Scientist: The target is the bacterial chemotaxis protein CheY, and the binder is an antibody Fv.

Target sequence: MYRLMIVDDSMIIRNRISRTTEEQFSVVCMAKNGKEAIDLCKKYQPDIVTIDLTMPEMDGIETIPKLLEVHPSVQILVVSALNDEATGLEALELGASGFLTKPFTENGLLKALNEIVEFIEEED

Starting design: VH: QVQLVQSGAEVKKPGASVKVSCKAFGYGFTQPVIHWVRQAPGQGLEWVGWIFPESGFTNYAQKFQGRVTMTRDTSISTAYMELSRLRSDDTAVYYCARLNTRRYRLDIWGQGTMVTVSS VL: DIQMTQSPSSVSASVGDRVTIACRASESVNKRLNWYQQRPGKAPQLLIYAASNLQSGVPSRFSGSGSGTDFTLTINSLQPEDFATYYCQQNSLKSSTFGGGTKLEIK

How does this design sit on CheY?

Colleague: The structures and binding effects are all computed estimates that experiments would have to confirm. I label binder residues HC for heavy chain and LC for light chain, numbered sequentially along each chain rather than by an antibody scheme.

In CDR-H1, HC Gly28, Thr30, Gln31 and Pro32 lie along the target helix bearing Glu115, Glu118 and Phe119. In CDR-H2, HC Trp50 and Phe57 rest against target Leu89, and HC Phe52 against target Phe99. CDR-H3 reaches from target Glu122 and Glu123 to Pro72 and Glu93, while LC Arg32 and Leu93 also meet target Glu93. Each variant is compared with the parent sequence, meaning the best design so far.

Scientist: Is HC Gly28Val a neutral change as far as binding goes?

Colleague: No, it's predicted to be highly detrimental. The glycine backbone hydrogen-bonds to target Glu118. The variant has no reliably modelled position on CheY, so its contacts are unknown. A branched side chain may crowd the helix or disfavor a loop shape that glycine allows.

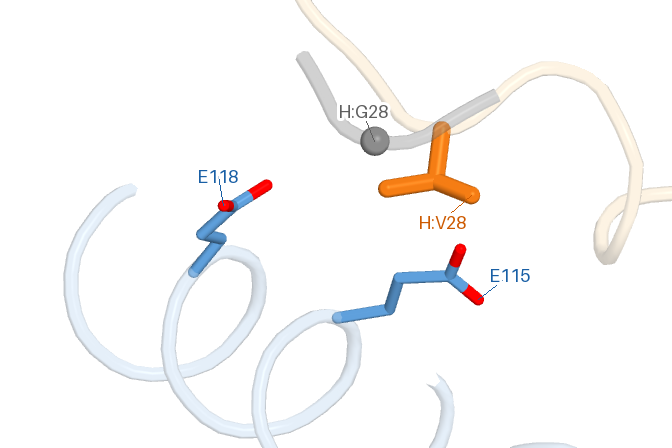
HC Gly28Val near target Glu115 and Glu118, with the old residue in gray, the new side chain in orange and target residues in blue. Only one of the repeated predictions is pictured each time, with dashes for its possible hydrogen bonds; a bond that most other predictions lack is treated as absent in the text.

Scientist: Is the interaction with the target likely to be reinforced by HC Gly28Arg + HC Arg102Ala?

Colleague: No, it's likely to be badly undermined. Besides replacing the glycine, this removes a CDR-H3 arginine that hydrogen-bonds to the backbone of target Pro72, something alanine's methyl group cannot do. The resulting complex is too uncertain to read, and the blame can't be divided between the changes.

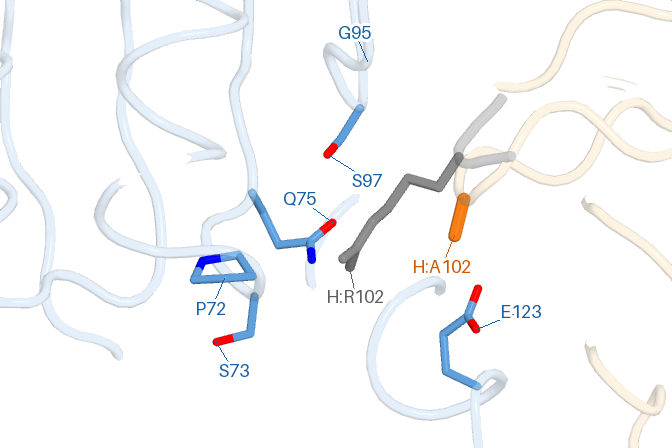
HC Arg102Ala, with the variant laid onto the parent's pose, near target Pro72, Ser73, Gln75 and Glu123.

Scientist: Should I expect HC Phe29Ile to boost binding?

Colleague: No, expect a decline. Either residue only grazes target Glu115. Contacts appear elsewhere, with target Lys111 and Ala96, but HC Gly28 loses its hydrogen bond to target Glu118, and LC Leu93 comes off target Leu92. I infer that the phenylalanine helps shape CDR-H1, so replacing it shifts how the antibody sits.

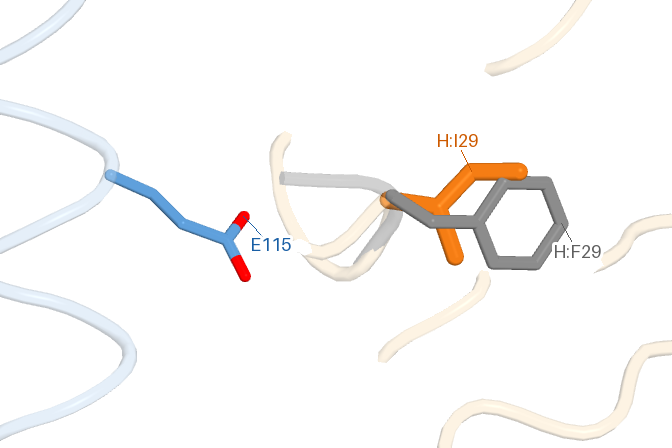
HC Phe29Ile beside target Glu115.

Scientist: What happens to binding when the binder carries HC Phe57Lys?

Colleague: It's predicted to deteriorate sharply. The lysine still lies against target Leu89 and also reaches Glu85, though without a salt bridge. Meanwhile LC Arg32 loses both its salt bridge and its hydrogen bond to target Glu93. A flexible, charged chain is probably a poor substitute for a ring covering a hydrophobic surface.

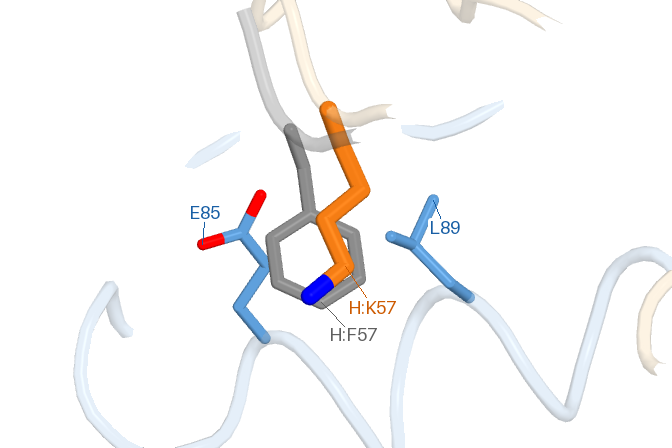
HC Phe57Lys with target Glu85 and Leu89.

Scientist: Is HC Thr101Arg likely to be harmful to binding?

Colleague: Yes, the prediction is that it's harmful. This CDR-H3 threonine only brushes target Leu92, Ala96, Ser97 and Phe119. Arginine settles against target Leu92 and hydrogen-bonds to the Ser97 backbone, but HC Arg102 and LC Arg32 lose their hydrogen bonds to the target backbone. Making room for so long a side chain may cost more than it brings.

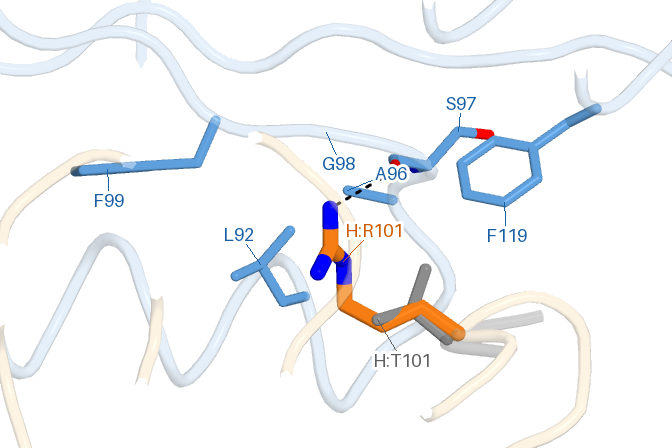
HC Thr101Arg among target Leu92, Ala96, Ser97 and Phe119.

Scientist: Tell me whether HC Gly28Tyr + LC Ser92Tyr binds better or worse than the parent sequence.

Colleague: Far worse, as modelled. LC Ser92, in CDR-L3, makes only glancing contact with target Glu93, while HC Gly28 bonds to target Glu118. With two large rings in their place, no dependable arrangement emerges. The valine result makes me suspect the loss of glycine, but the light-chain change isn't examined alone.

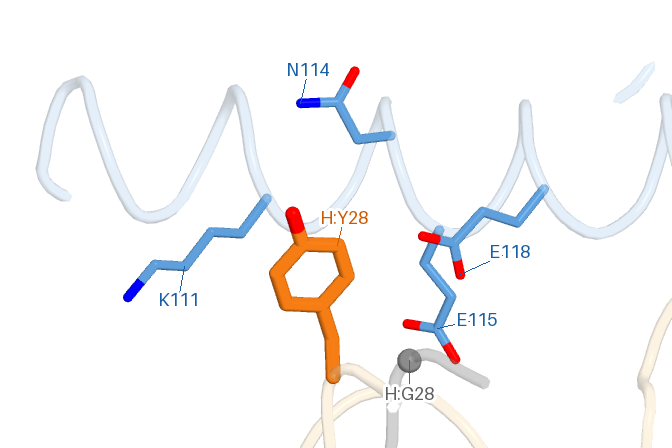
HC Gly28Tyr near target Lys111, Asn114, Glu115 and Glu118.

Scientist: Is HC Glu54Val neutral for binding?

Colleague: No, it's computed to be detrimental. This CDR-H2 glutamate lightly touches target Phe99 and Leu100, whereas valine skims only Phe99. HC Gln31 also loses its contact with target Ala112. These small differences don't fully explain the decline.

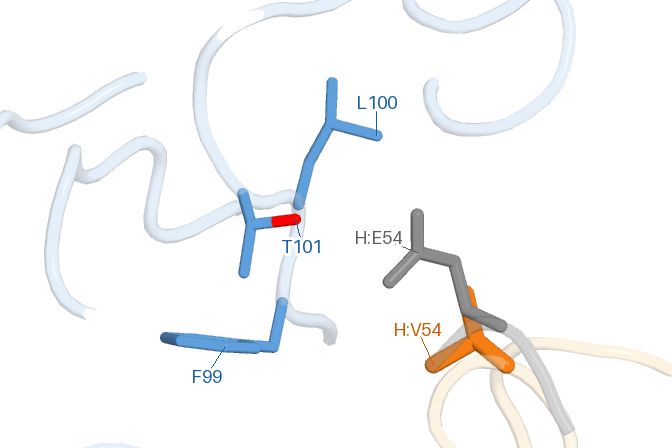
HC Glu54Val beside target Phe99, Leu100 and Thr101.

Scientist: Is HC Gln31His + HC Pro32Asn likely to reinforce the interaction?

Colleague: No, expect it to be severely undermined. HC Gln31 hydrogen-bonds to the backbone of target Phe99 and lies against Ala112 and Glu115, while HC Pro32 rests on target Phe119. The variant can't be placed with any certainty. Histidine may miss glutamine's bonding geometry, and asparagine may suit the aromatic neighbor poorly, but either change could be responsible.

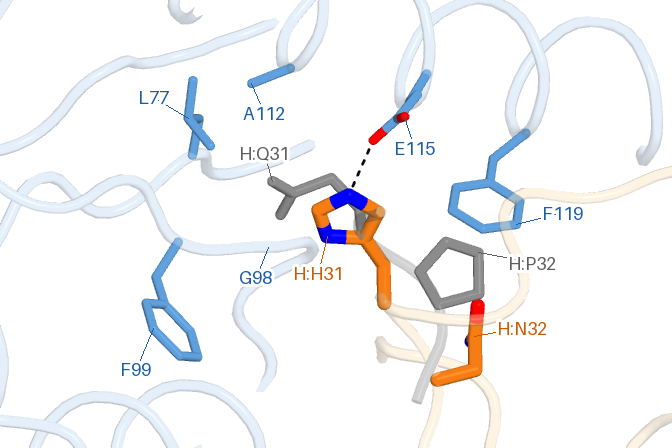
HC Gln31His + HC Pro32Asn with target Phe99, Ala112, Glu115 and Phe119.

Scientist: Should I expect a boost from HC Pro32Arg?

Colleague: Yes, a boost is predicted. Arginine keeps proline's contact with target Phe119 and adds salt bridges to Glu118 and Glu122. Its hydrocarbon stem and positive tip seem well matched to a ring flanked by acids. That apparently outweighs the contacts that LC Arg32 and HC Tyr104 lose at target Glu93. This variant becomes the parent sequence.

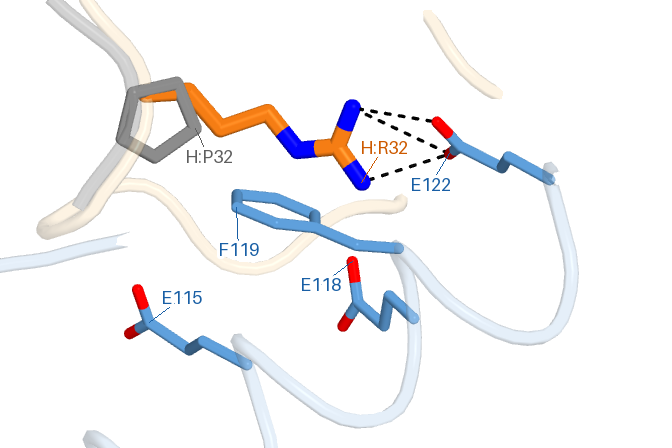
HC Pro32Arg with target Glu115, Glu118, Phe119 and Glu122.

Scientist: What happens to binding with HC Phe57Trp?

Colleague: It's expected to improve. In the current parent's model, the phenylalanine lies across target Asn83, Asp84, Glu85, Gly88 and Phe99. Tryptophan keeps all of those and adds a hydrogen bond to the Asn83 backbone. A broader ring with a hydrogen-bond donor plausibly fits this surface better, although HC Thr30 and Glu54 lose some packing. The change joins HC Pro32Arg in the parent sequence.

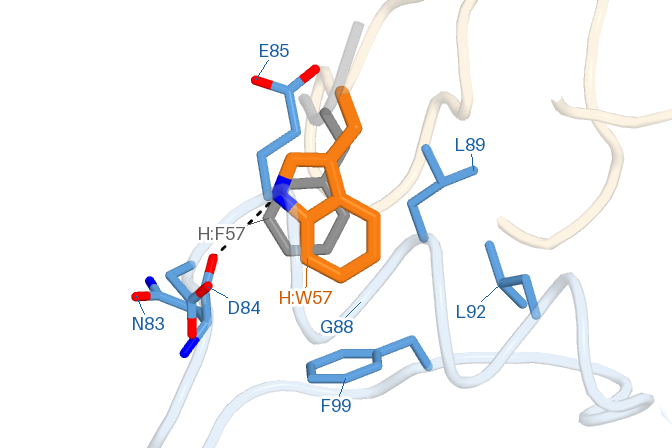
HC Phe57Trp with target Asn83, Asp84, Glu85, Gly88, Leu89 and Phe99.

Scientist: Is HC Tyr104Arg likely to harm binding?

Colleague: No, it's predicted to be about neutral. In this parent, the CDR-H3 tyrosine scarcely reaches target Glu93. Arginine lies against that glutamate, forms a salt bridge with it and hydrogen-bonds to the backbones of target Leu92 and Glu93. The cost of pulling charged groups from water and ordering a flexible chain may cancel those gains. The parent sequence keeps tyrosine.

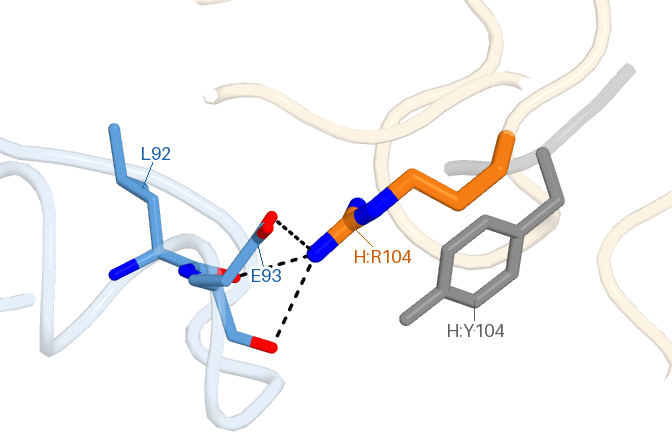
HC Tyr104Arg beside target Leu92 and Glu93.

Scientist: Tell me whether HC Gln31Phe leaves binding better or worse than the parent sequence.

Colleague: Worse, by prediction. The ring touches a broad patch of target Leu77, Gly98, Phe99, Ala112, Glu115, Ile116 and Phe119. However, the hydrogen bonds to target Glu115 and the Phe99 backbone disappear, and HC Phe52 loses its contact with target Phe99. Extra packing apparently can't replace well-placed polar bonds here.

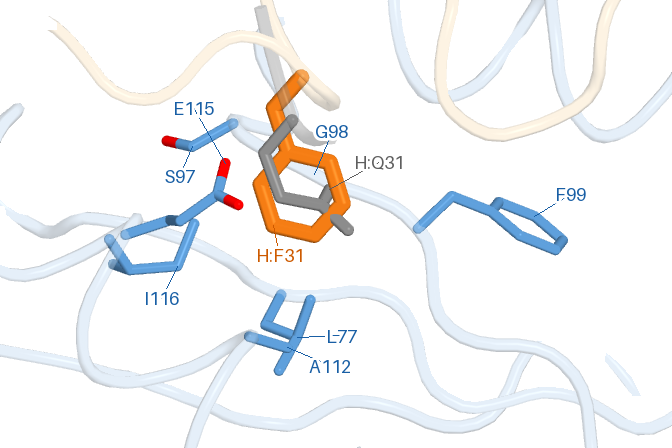
HC Gln31Phe among target Leu77, Phe99, Ala112, Glu115 and Ile116.

Scientist: Is HC Gly28Ile a neutral change?

Colleague: No, it's predicted to be very detrimental. The glycine backbone still bonds to target Glu118 in this parent, and the isoleucine variant yields no trustworthy structure for the complex. Together with the valine, arginine and tyrosine variants, this suggests that the position needs glycine's small size or backbone freedom.

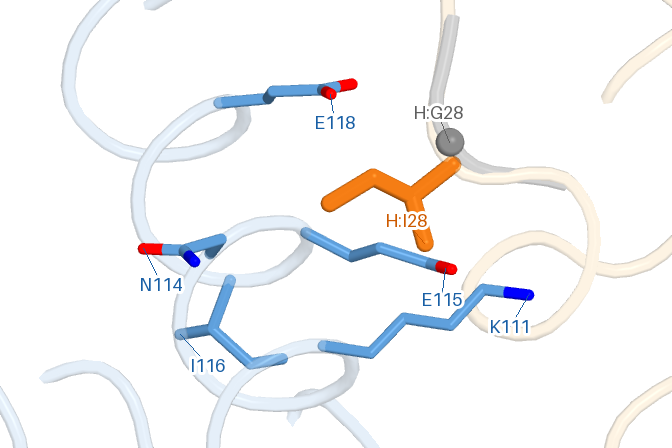
HC Gly28Ile, with the variant laid onto the parent's pose, near target Lys111, Asn114, Glu115 and Glu118.

Scientist: Is the interaction likely to be reinforced by HC Thr101Asn + HC Tyr104Phe?

Colleague: Yes, it's modelled as reinforced. The threonine has no consistent contact in this parent, whereas asparagine hydrogen-bonds to the backbone of target Ser97 and rests against Phe119. Phenylalanine, lacking tyrosine's hydroxyl, sits more fully against target Glu93. Arginine at HC 101 makes the same backbone bond yet fares poorly, so compactness may matter. Neither change can take the credit alone, and both enter the parent sequence.

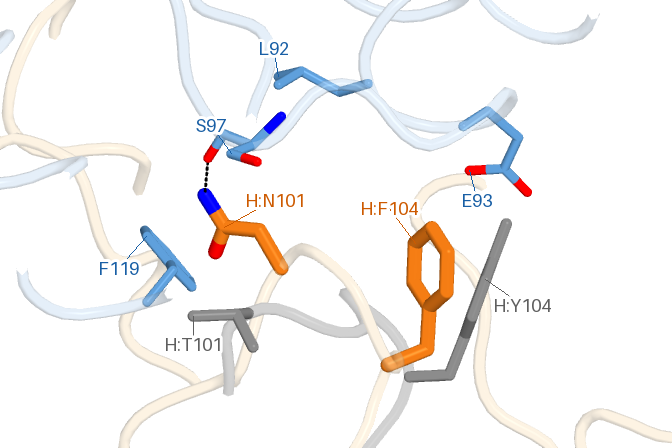
HC Thr101Asn + HC Tyr104Phe, with the old binder laid onto the new pose, near target Leu92, Glu93, Ser97 and Phe119.

Scientist: Should I expect HC Arg32Ala to boost binding?

Colleague: No, expect a steep decline. Alanine makes no lasting contact, giving up the salt bridges to target Glu118 and Glu122 and the packing against Phe119. HC Asn101 also leaves target Phe119, and HC Arg103 loses its salt bridge to target Glu123. A few new contacts elsewhere don't compensate. The arginine, which may also help seat CDR-H3, stays.

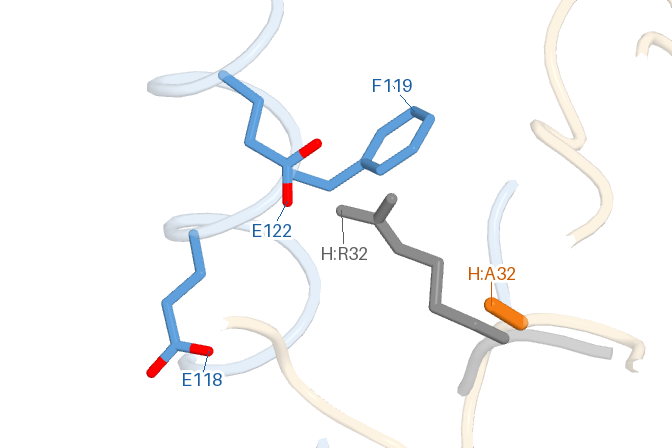
HC Arg32Ala with target Glu118, Phe119 and Glu122.

Scientist: Which design comes out best overall?

Colleague: The one carrying HC Pro32Arg + HC Phe57Trp + HC Thr101Asn + HC Tyr104Phe. It's predicted to bind far better than the starting design, and its interface is modelled with confidence.

Its sequence is: VH: QVQLVQSGAEVKKPGASVKVSCKAFGYGFTQRVIHWVRQAPGQGLEWVGWIFPESGWTNYAQKFQGRVTMTRDTSISTAYMELSRLRSDDTAVYYCARLNNRRFRLDIWGQGTMVTVSS VL: DIQMTQSPSSVSASVGDRVTIACRASESVNKRLNWYQQRPGKAPQLLIYAASNLQSGVPSRFSGSGSGTDFTLTINSLQPEDFATYYCQQNSLKSSTFGGGTKLEIK

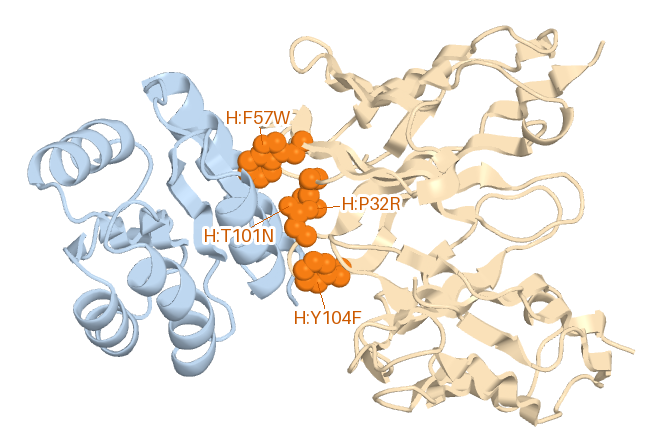
The whole final complex, with the target in pale blue, the binder in pale orange and the side chains that differ from the start as orange spheres.

Scientist: So what does this target want from a binder?

Colleague: The predictions favor a CDR-H1 fitted closely to the acidic helix around target Phe119. That means glycine at HC 28, hydrogen bonds from HC Thr30 and Gln31, and arginine at HC 32 to cover the ring while pairing with target Glu118 and Glu122.

At HC 57 they favor a large aromatic over target Glu85, Gly88, Leu89 and Phe99. Tryptophan's bond to target Asn83 is absent from the final model, so its packing looks like the steadier feature. In CDR-H3 they favor HC Asn101 and Phe104 as a pair. Around these, HC Arg98 and Arg103 pair with target Glu122 and Glu123, HC Arg102 bonds to the target backbone, and LC Arg32 and Leu93 hold target Glu93.

They disfavor bulky residues at HC 28, phenylalanine at HC 31, alanine at HC 32, and the changes HC Phe29Ile and HC Glu54Val, even though those two positions hardly touch CheY. Nor does this acidic surface reward positive charge everywhere: lysine at HC 57 and arginine at HC 101 lower predicted binding, and arginine at HC 104 leaves it level. Added charge looks most useful where it reaches a partner while preserving the packing already there.